Client: The site on this ACT domain-containing protein from Pteridaceae mixes a strand edge, greasy side chains and a positively charged loop. How does a minibinder satisfy all three?

The target sequence: MGNGRRSNPYTLHNELNVLSAEVSAHIYNGTDACITLSVPKKRGIWPAIMQTLHSYNIEVVNATLTSNNKTDFHCIHCKLEEESGLDRDDLESLFDDICIRELSIKPCRVQ

The starting binder: SNKELEKLFEKIEKAAKKGDKKKALKLIKKLKKKIKSIEDKDELFELIWYIVFDGEGSYQLDQKNIKKEIDKLIKKLEKQIQ

Modelled complex:
């Protein structure tokens, strides 16, 4: 009376996992900015960030790079040129473009 | 970018993880010579960051002194291996 039972575990784990990114920017004291981002880890993203900020004449002063094996959490302190007219939305859009280009992810805002 | 440099970092990582300290330190000496030809310091920093910290943890980067930051990371890597 024995029947062979087959366990056929179809799992869709990867289909249920959504990669996400978050970016927020804050400008203070007129020309200082802090940009916080959370993105999936990918080699090349840091040079891409630096190149993009440089192309807009945004000086990176320092950064805190925090990572685990899956996610990068970075806080970047920048100086803006007064004449640039760049605001919070501009900074967040710059990082949106980086994330779309490098990761194919449109970041969300925390606020 | 520089595939030869990427392969060198991979060899250093493998030797360090296997505990082959003499090989890892010899490869780091080779790395120091190649650093002189590297223009993209941000790419170099990212590569060392993944070697030294295995891409995990927190690092406080002073971007204005990127060359000194790179030197400090290499010395830290040597210290961890020795």
């Amino acid at each position: 009376m024995g029947n062979g039972r087959r366990s056929n575990p179809y799992t869709l784990h990867n289909e249920l996992n959504v990669l996400s990114a978050e970016v927020s920017a804050h400008i203070y004291n007129g020309t200082d900015a802090c940009i916080t981002l959370s993105v999936p880890k990918k080699r090349g993203i840091w040079p891409a960030i630096m190149q993009t900020l440089h192309s807009y004449n945004i000086e990176v002063v320092n950064a805190t790079l925090t990572s685990n094996n899956k996610t990068d959490f970075h806080c970047i302190h920048c100086k803006l040129e007064e004449e640039s007219g760049l605001d919070r939305d501009d900074l967040e859009s710059l990082f949106d473009d980086i994330c779309i280009r490098e990761l194919s992810i449109k970041p969300c805002r925390v606020q | 970018s520089n595939k030869e440099l990427e392969k060198l970092f991979e060899k250093i990582e493998k030797a360090a993880k296997k505990g082959d300290k003499k090989k890892a330190l010899k490869l780091i000496k080779k790395l120091k010579k190649k650093i002189k030809s590297i223009e993209d310091k941000d790419e170099l920093f990212e590569l060392i960051w993944y070697i030294v910290f295995d891409g995990e943890g927190s690092y406080q980067l002073d971007q204005k002194n990127i060359k000194k930051e790179i030197d400090k990371l290499i010395k830290k890597l040597e210290k961890q291996i020795q």

Consultant: It begins by pairing a strand with that edge and laying its third helix alongside. All structures and binding outcomes here are computed by a model, never measured.

Client: Take the binder with asparagine in place of Asp42, which rests on the target's Pro47 and Met50, and glycine in place of Glu56, which meets the target's Asn68 and Asn69. Does it hold on more tightly?

Consultant: Seemingly not; its predicted grip loosens. The binder shifts, Asn42 bonds to the target's backbone at Ile58 and Val60, and binder Glu46 loses its hydrogen bond to target Gly44, perhaps a poor trade.

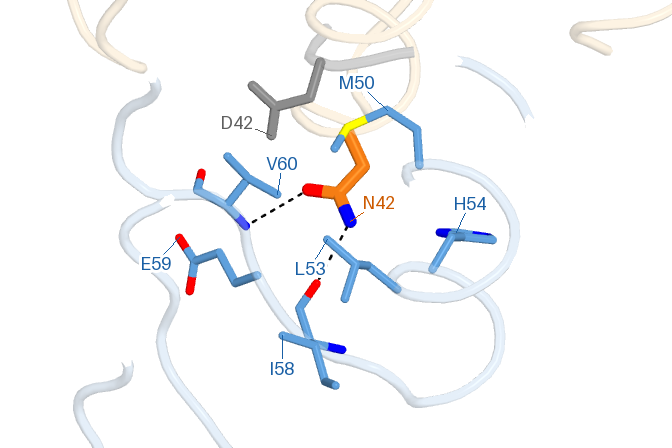
Asparagine in place of Asp42 near target Ile58 and Val60, old binder laid onto the new pose, with old side chain gray, new orange and target blue. Here and below, any dashes link polar atoms that lie close in one sampled model; a bond that most other predictions lack is treated as absent in the text.

Client: Does leucine in place of Phe9, which lacks steady target contact, plus arginine in place of Trp49, which grazes the target's Leu65 and Ser67, cost us anything?

Consultant: Yes, much predicted binding is lost, and no reliable pose emerges. Arginine may suit the greasy target leucine poorly.

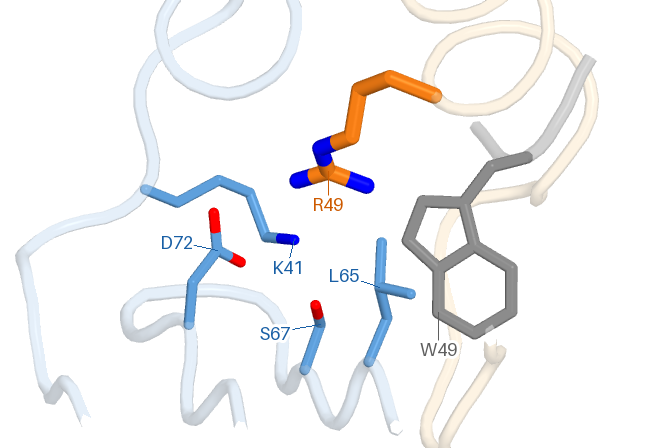
Arginine in place of Trp49, overlaid on the earlier pose near target Leu65 and Ser67.

Client: Combine asparagine in place of Asp42 and arginine in place of Trp49 with methionine in place of Lys67, off the interface in the fourth helix. True or false: it binds less well.

Consultant: True, far less well in the prediction, again without a trustworthy pose. The shared arginine is a suspect.

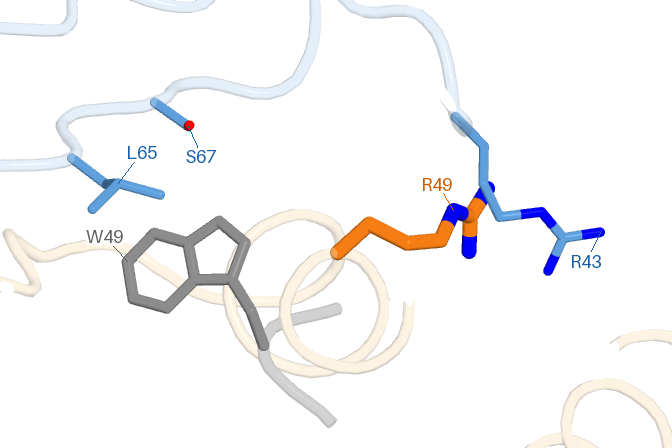
Arginine in place of Trp49, overlaid on the earlier pose near target Arg43 and Leu65.

Client: What affinity change is expected from glycine in place of Glu56 with isoleucine in place of Leu61, a strand residue against the target's Trp46 and Leu65?

Consultant: A decrease. The binder shifts, and Ile61 keeps its backbone bond to target Ala63 but loses both packing partners. Branching near the backbone may limit its reach.

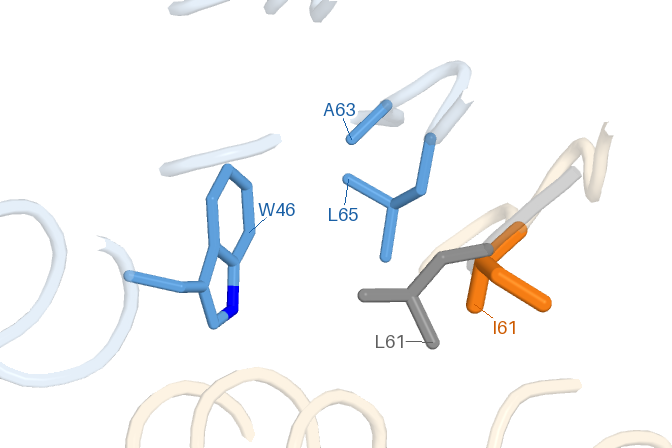
Isoleucine in place of Leu61, by target Trp46, Ala63 and Leu65.

Client: Take glycine in place of Glu56, threonine in place of Ser58 and phenylalanine in place of Tyr59. The serine hydrogen-bonds to target Thr66, and the tyrosine's backbone to target Leu65. Is the hold tighter?

Consultant: Seemingly yes, the model says, and all three carry forward in the best design so far. Both bonds persist, while Gly56 only brushes the target. Threonine favors strands and may steady the pairing, though credit cannot be divided.

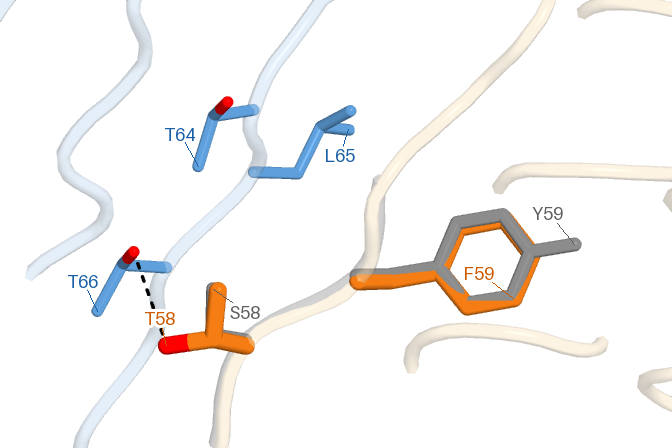
Threonine in place of Ser58 and phenylalanine in place of Tyr59, by target Leu65 and Thr66.

Client: Is there a cost to aspartate in place of Glu10, off the interface, with leucine in place of Gln60, which hydrogen-bonds to target Thr64?

Consultant: Yes, a large predicted one, with no dependable pose. Leucine's side chain cannot make that bond, which may matter.

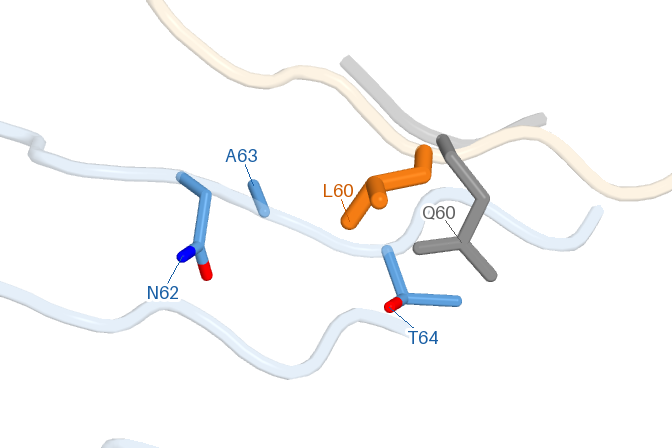
Leucine in place of Gln60, by target Thr64.

Client: Consider glutamine in place of Leu47, which leans on target Arg43, and lysine in place of Gly55, which grazes target Asn69. True or false: it binds less well than the best design so far.

Consultant: False; predicted binding improves, and both replacements carry forward. Gln47 only skims the arginine and Lys55 has no steady partner, but binder Glu13 gains a salt bridge to target Arg43. Perhaps removing leucine frees that charge to pair.

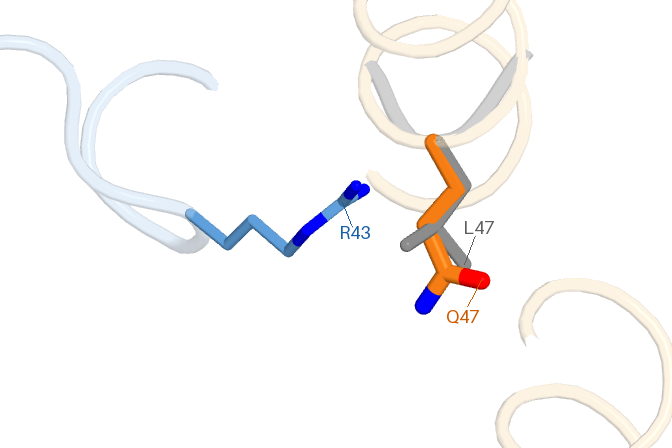
Glutamine in place of Leu47, by target Arg43.

Client: What is expected from asparagine in place of Asp42, glutamate in place of Gln60 and isoleucine in place of Leu61? The originals touch the target's Met50, Thr64 and Trp46, respectively.

Consultant: A decrease in predicted affinity. Asn42 adds contact with target Pro47, but Glu60 loses the hydrogen bond and Ile61 leaves the tryptophan. Unlike glutamine, glutamate has no amide to donate a bond.

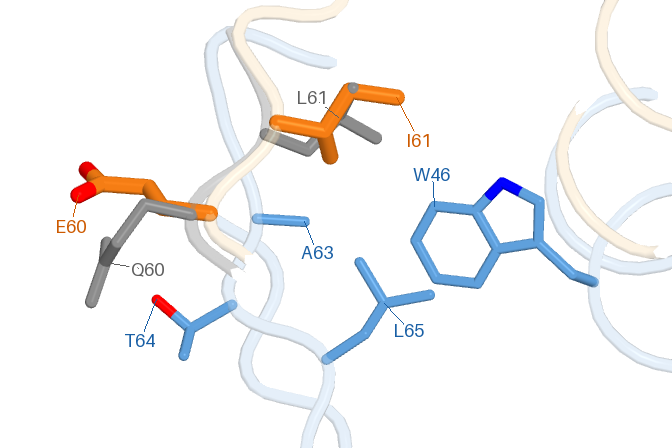
Isoleucine in place of Leu61 and glutamate in place of Gln60, by target Trp46 and Thr64.

Client: Does leucine in place of both Phe9 and Glu39, neither steadily touching the target, tighten the hold?

Consultant: Seemingly not; the modelled grip loosens. Neither leucine engages the target, so contacts offer no explanation.

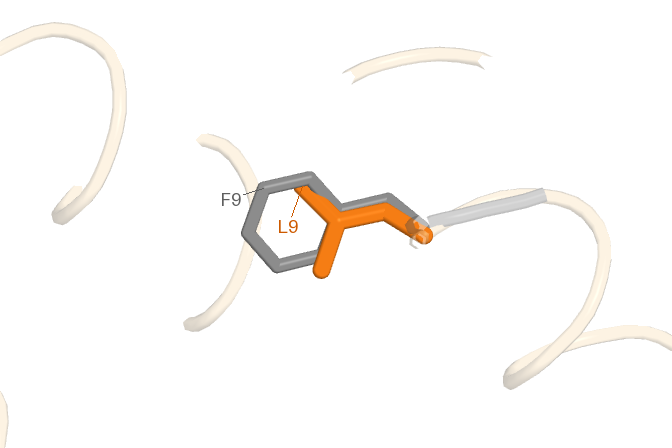
Leucine in place of Phe9, with no target residue close enough to draw.

Client: Take lysine in place of Tyr50, glutamate in place of Asp54 and asparagine in place of Gln60. The tyrosine lies along the target's Lys41 to Arg43, bonding to its Lys42 backbone and Asp72. The aspartate grazes target Lys41, and the glutamine bonds to target Thr64. Any cost?

Consultant: Yes, predicted binding falls sharply, leaving no credible pose. Lysine brings positive charge to a positive loop, and asparagine may be too short.

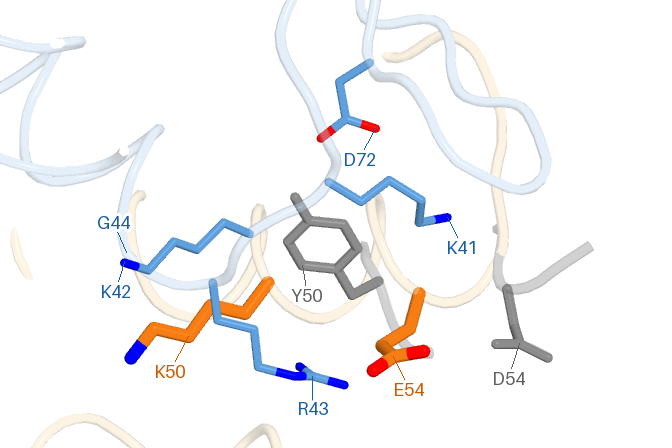
Lysine in place of Tyr50 and glutamate in place of Asp54, overlaid on the earlier pose near target Lys41, Arg43 and Asp72.

Client: True or false: leucine in place of the non-contacting Glu39, with asparagine in place of Asp42, against target Met50, weakens binding.

Consultant: True, as modelled. Asn42 still meets the methionine and Leu39 finds no partner, so the cause is unclear.

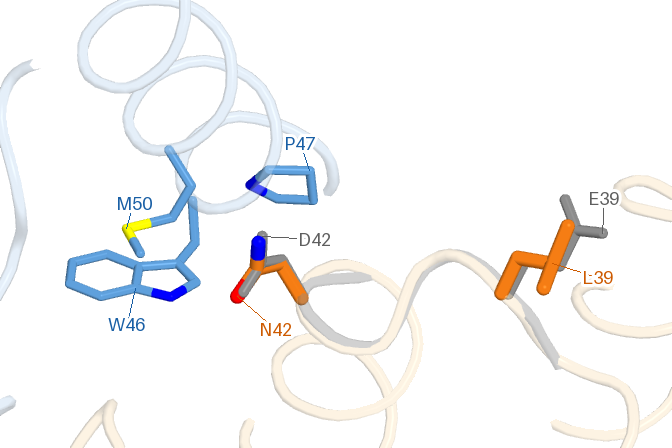
Asparagine in place of Asp42 and leucine in place of Glu39, with target Pro47 and Met50.

Client: Take asparagine in place of Glu13, phenylalanine in place of Leu61 and glutamate in place of Gln63. The originals pair with target Arg43, pack against target Trp46 and Leu65, and rest on target Met50 and Val60, respectively. What is the expected change?

Consultant: A large decrease. Asn13 and Glu63 disengage, though binder Glu6 takes over the salt bridge. Phe61 trades target Leu65 for Met50. The ring may fit awkwardly, and charge may suit the greasy patch poorly.

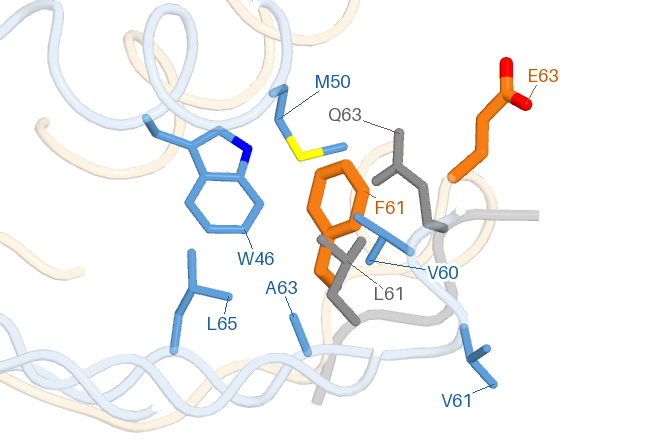
Phenylalanine in place of Leu61 and glutamate in place of Gln63, by target Trp46, Met50 and Val60.

Client: Trp49 now covers the target's Leu65, Ser67, Asp72 and His74. Does arginine in place of Trp49, with isoleucine in place of Leu61, next to target Trp46, grip more tightly?

Consultant: Seemingly not; the predicted grip loosens greatly. Arg49 forms a salt bridge with target Asp72 but covers less, and Ile61 touches only target Ala63. A charge pair apparently cannot make up for the lost packing.

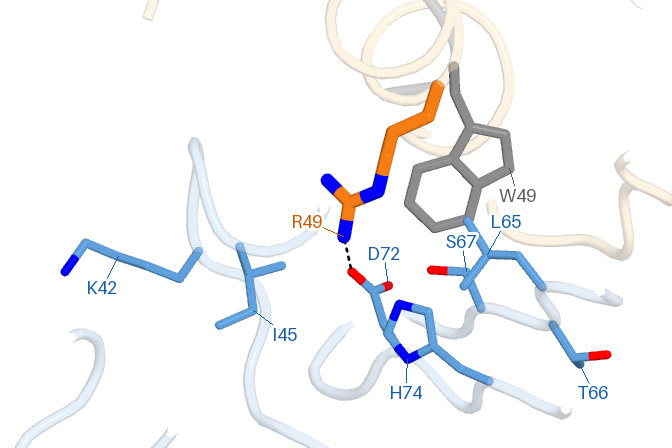
Arginine in place of Trp49, by target Leu65, Asp72 and His74.

Client: Do asparagine in place of Asp62 and methionine in place of Lys64, both originally just brushing target Val61, cost anything?

Consultant: Yes, a lot of predicted binding. The new asparagine bonds to the target's own Asn62, and Met64 has no steady partner. Binder Glu13 loses its salt bridge and Tyr50 its packing on target Asp72, so the harm may be indirect.

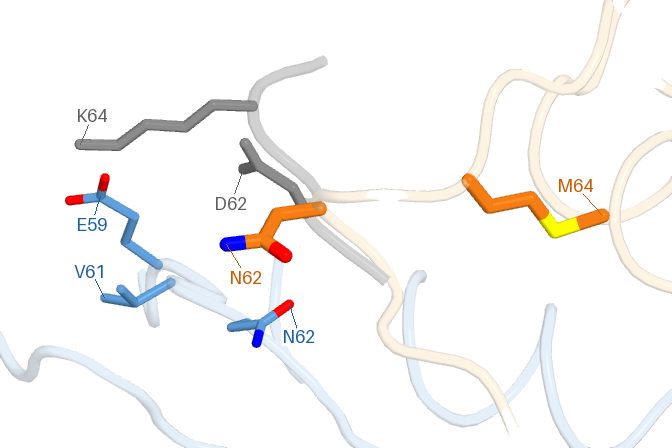
Asparagine in place of Asp62 and methionine in place of Lys64, by target Val61 and Asn62.

Client: True or false: isoleucine in place of Leu61, beside target Trp46, with glycine in place of Gln63, on target Met50 and Val60, binds less well.

Consultant: True, by prediction. Ile61 keeps its contacts here, but Gly63 retains only a backbone bond, and binder Gln60 loses its hydrogen bond. The missing side chain plausibly contributes.

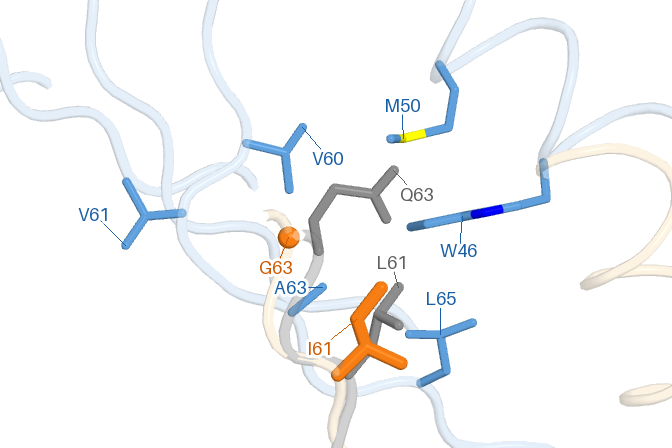
Isoleucine in place of Leu61 and glycine in place of Gln63, by target Trp46, Met50 and Val60.

Client: What is expected from tyrosine in place of Trp49, serine in place of Thr58 and isoleucine in place of Leu61? Both outer positions pack on target Leu65, and the threonine bonds to target Thr66.

Consultant: A large drop in predicted affinity, with no convincing pose. The smaller ring may cover too little, but blame cannot be separated.

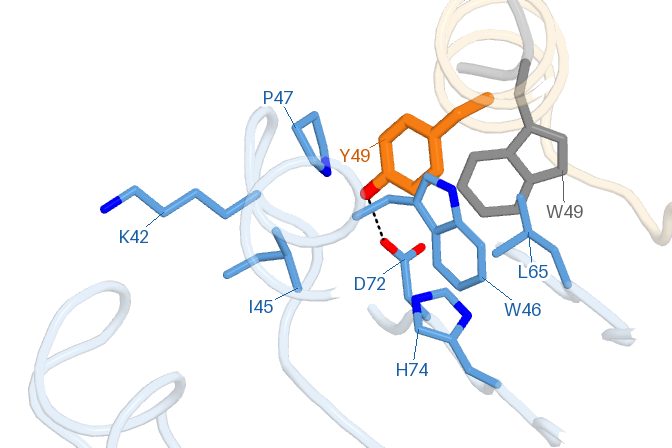
Tyrosine in place of Trp49, by target Leu65, Asp72 and His74.

Client: With leucine in place of the non-contacting Glu39 and methionine in place of Lys64, which grazes target Val61, is the hold tighter?

Consultant: Seemingly not; it is predicted to be far looser. Neither new residue engages, while binder Tyr50 and Leu61 lose some packing. Stripping loop charges may unsettle the binder.

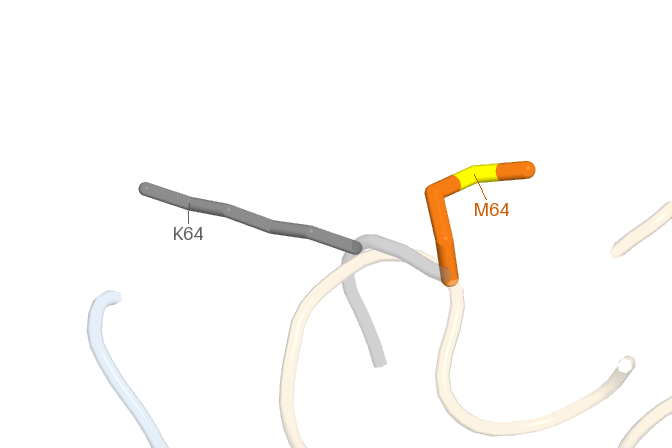
Methionine in place of Lys64, old binder laid onto the new pose, with no target residue close enough to draw.

Client: Glu46 hydrogen-bonds to the backbone of the target's Gly44, Ile45 and Trp46, while Gly56 skims target Ser67 and Asn68. Does tryptophan in place of Glu46, with alanine in place of Gly56, cost anything?

Consultant: Yes, predicted binding drops steeply, and no pose is reliable. The carboxylate probably caps the start of a target helix, which a bulky ring cannot do.

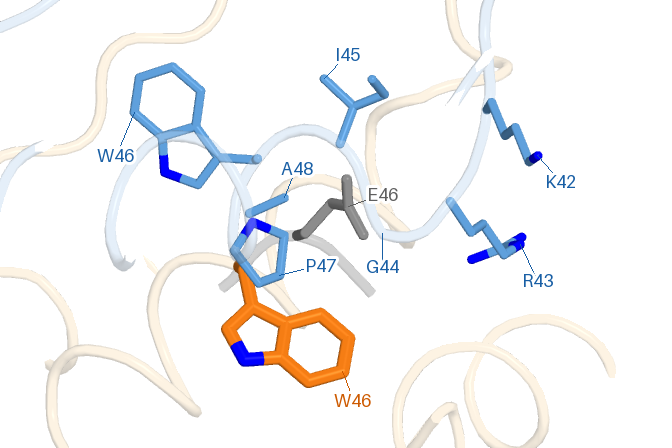
Tryptophan in place of Glu46, overlaid on the earlier pose near target Gly44, Ile45 and Trp46.

Client: Which design is best overall?

Consultant: The one carrying Gln47, Lys55, Gly56, Thr58 and Phe59. It is predicted to bind far better than the start, with a confidently modelled interface.

Its sequence: SNKELEKLFEKIEKAAKKGDKKKALKLIKKLKKKIKSIEDKDELFEQIWYIVFDKGGTFQLDQKNIKKEIDKLIKKLEKQIQ

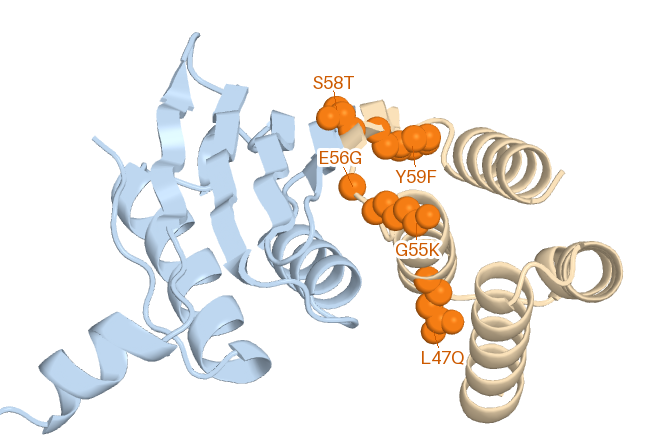
The final complex, target pale blue and binder pale orange, with changed side chains as orange spheres.

Client: What does this target want?

Consultant: The predictions favor a binder strand, from Gly57 to Leu61, paired with the target's edge. It offers threonine at 58 and glutamine at 60 to target threonines, and leucine at 61 to target Trp46 and Leu65, with Gln63 resting on target Met50 and Val60.

On the binder's third helix, they favor a carboxylate at 46 for the target's backbone, aromatic Phe45 and broad Trp49 over target Leu65, and Tyr50 to pack and hydrogen-bond along the positive loop. Binder Glu13 pairs with target Arg43.

They disfavor designs with positive charge at binder positions 49 or 50, bulk at 46, isoleucine at 61, asparagine at 42, or greasy replacements at 39 and 64. Replacements always came in groups, so each individual preference is an inference.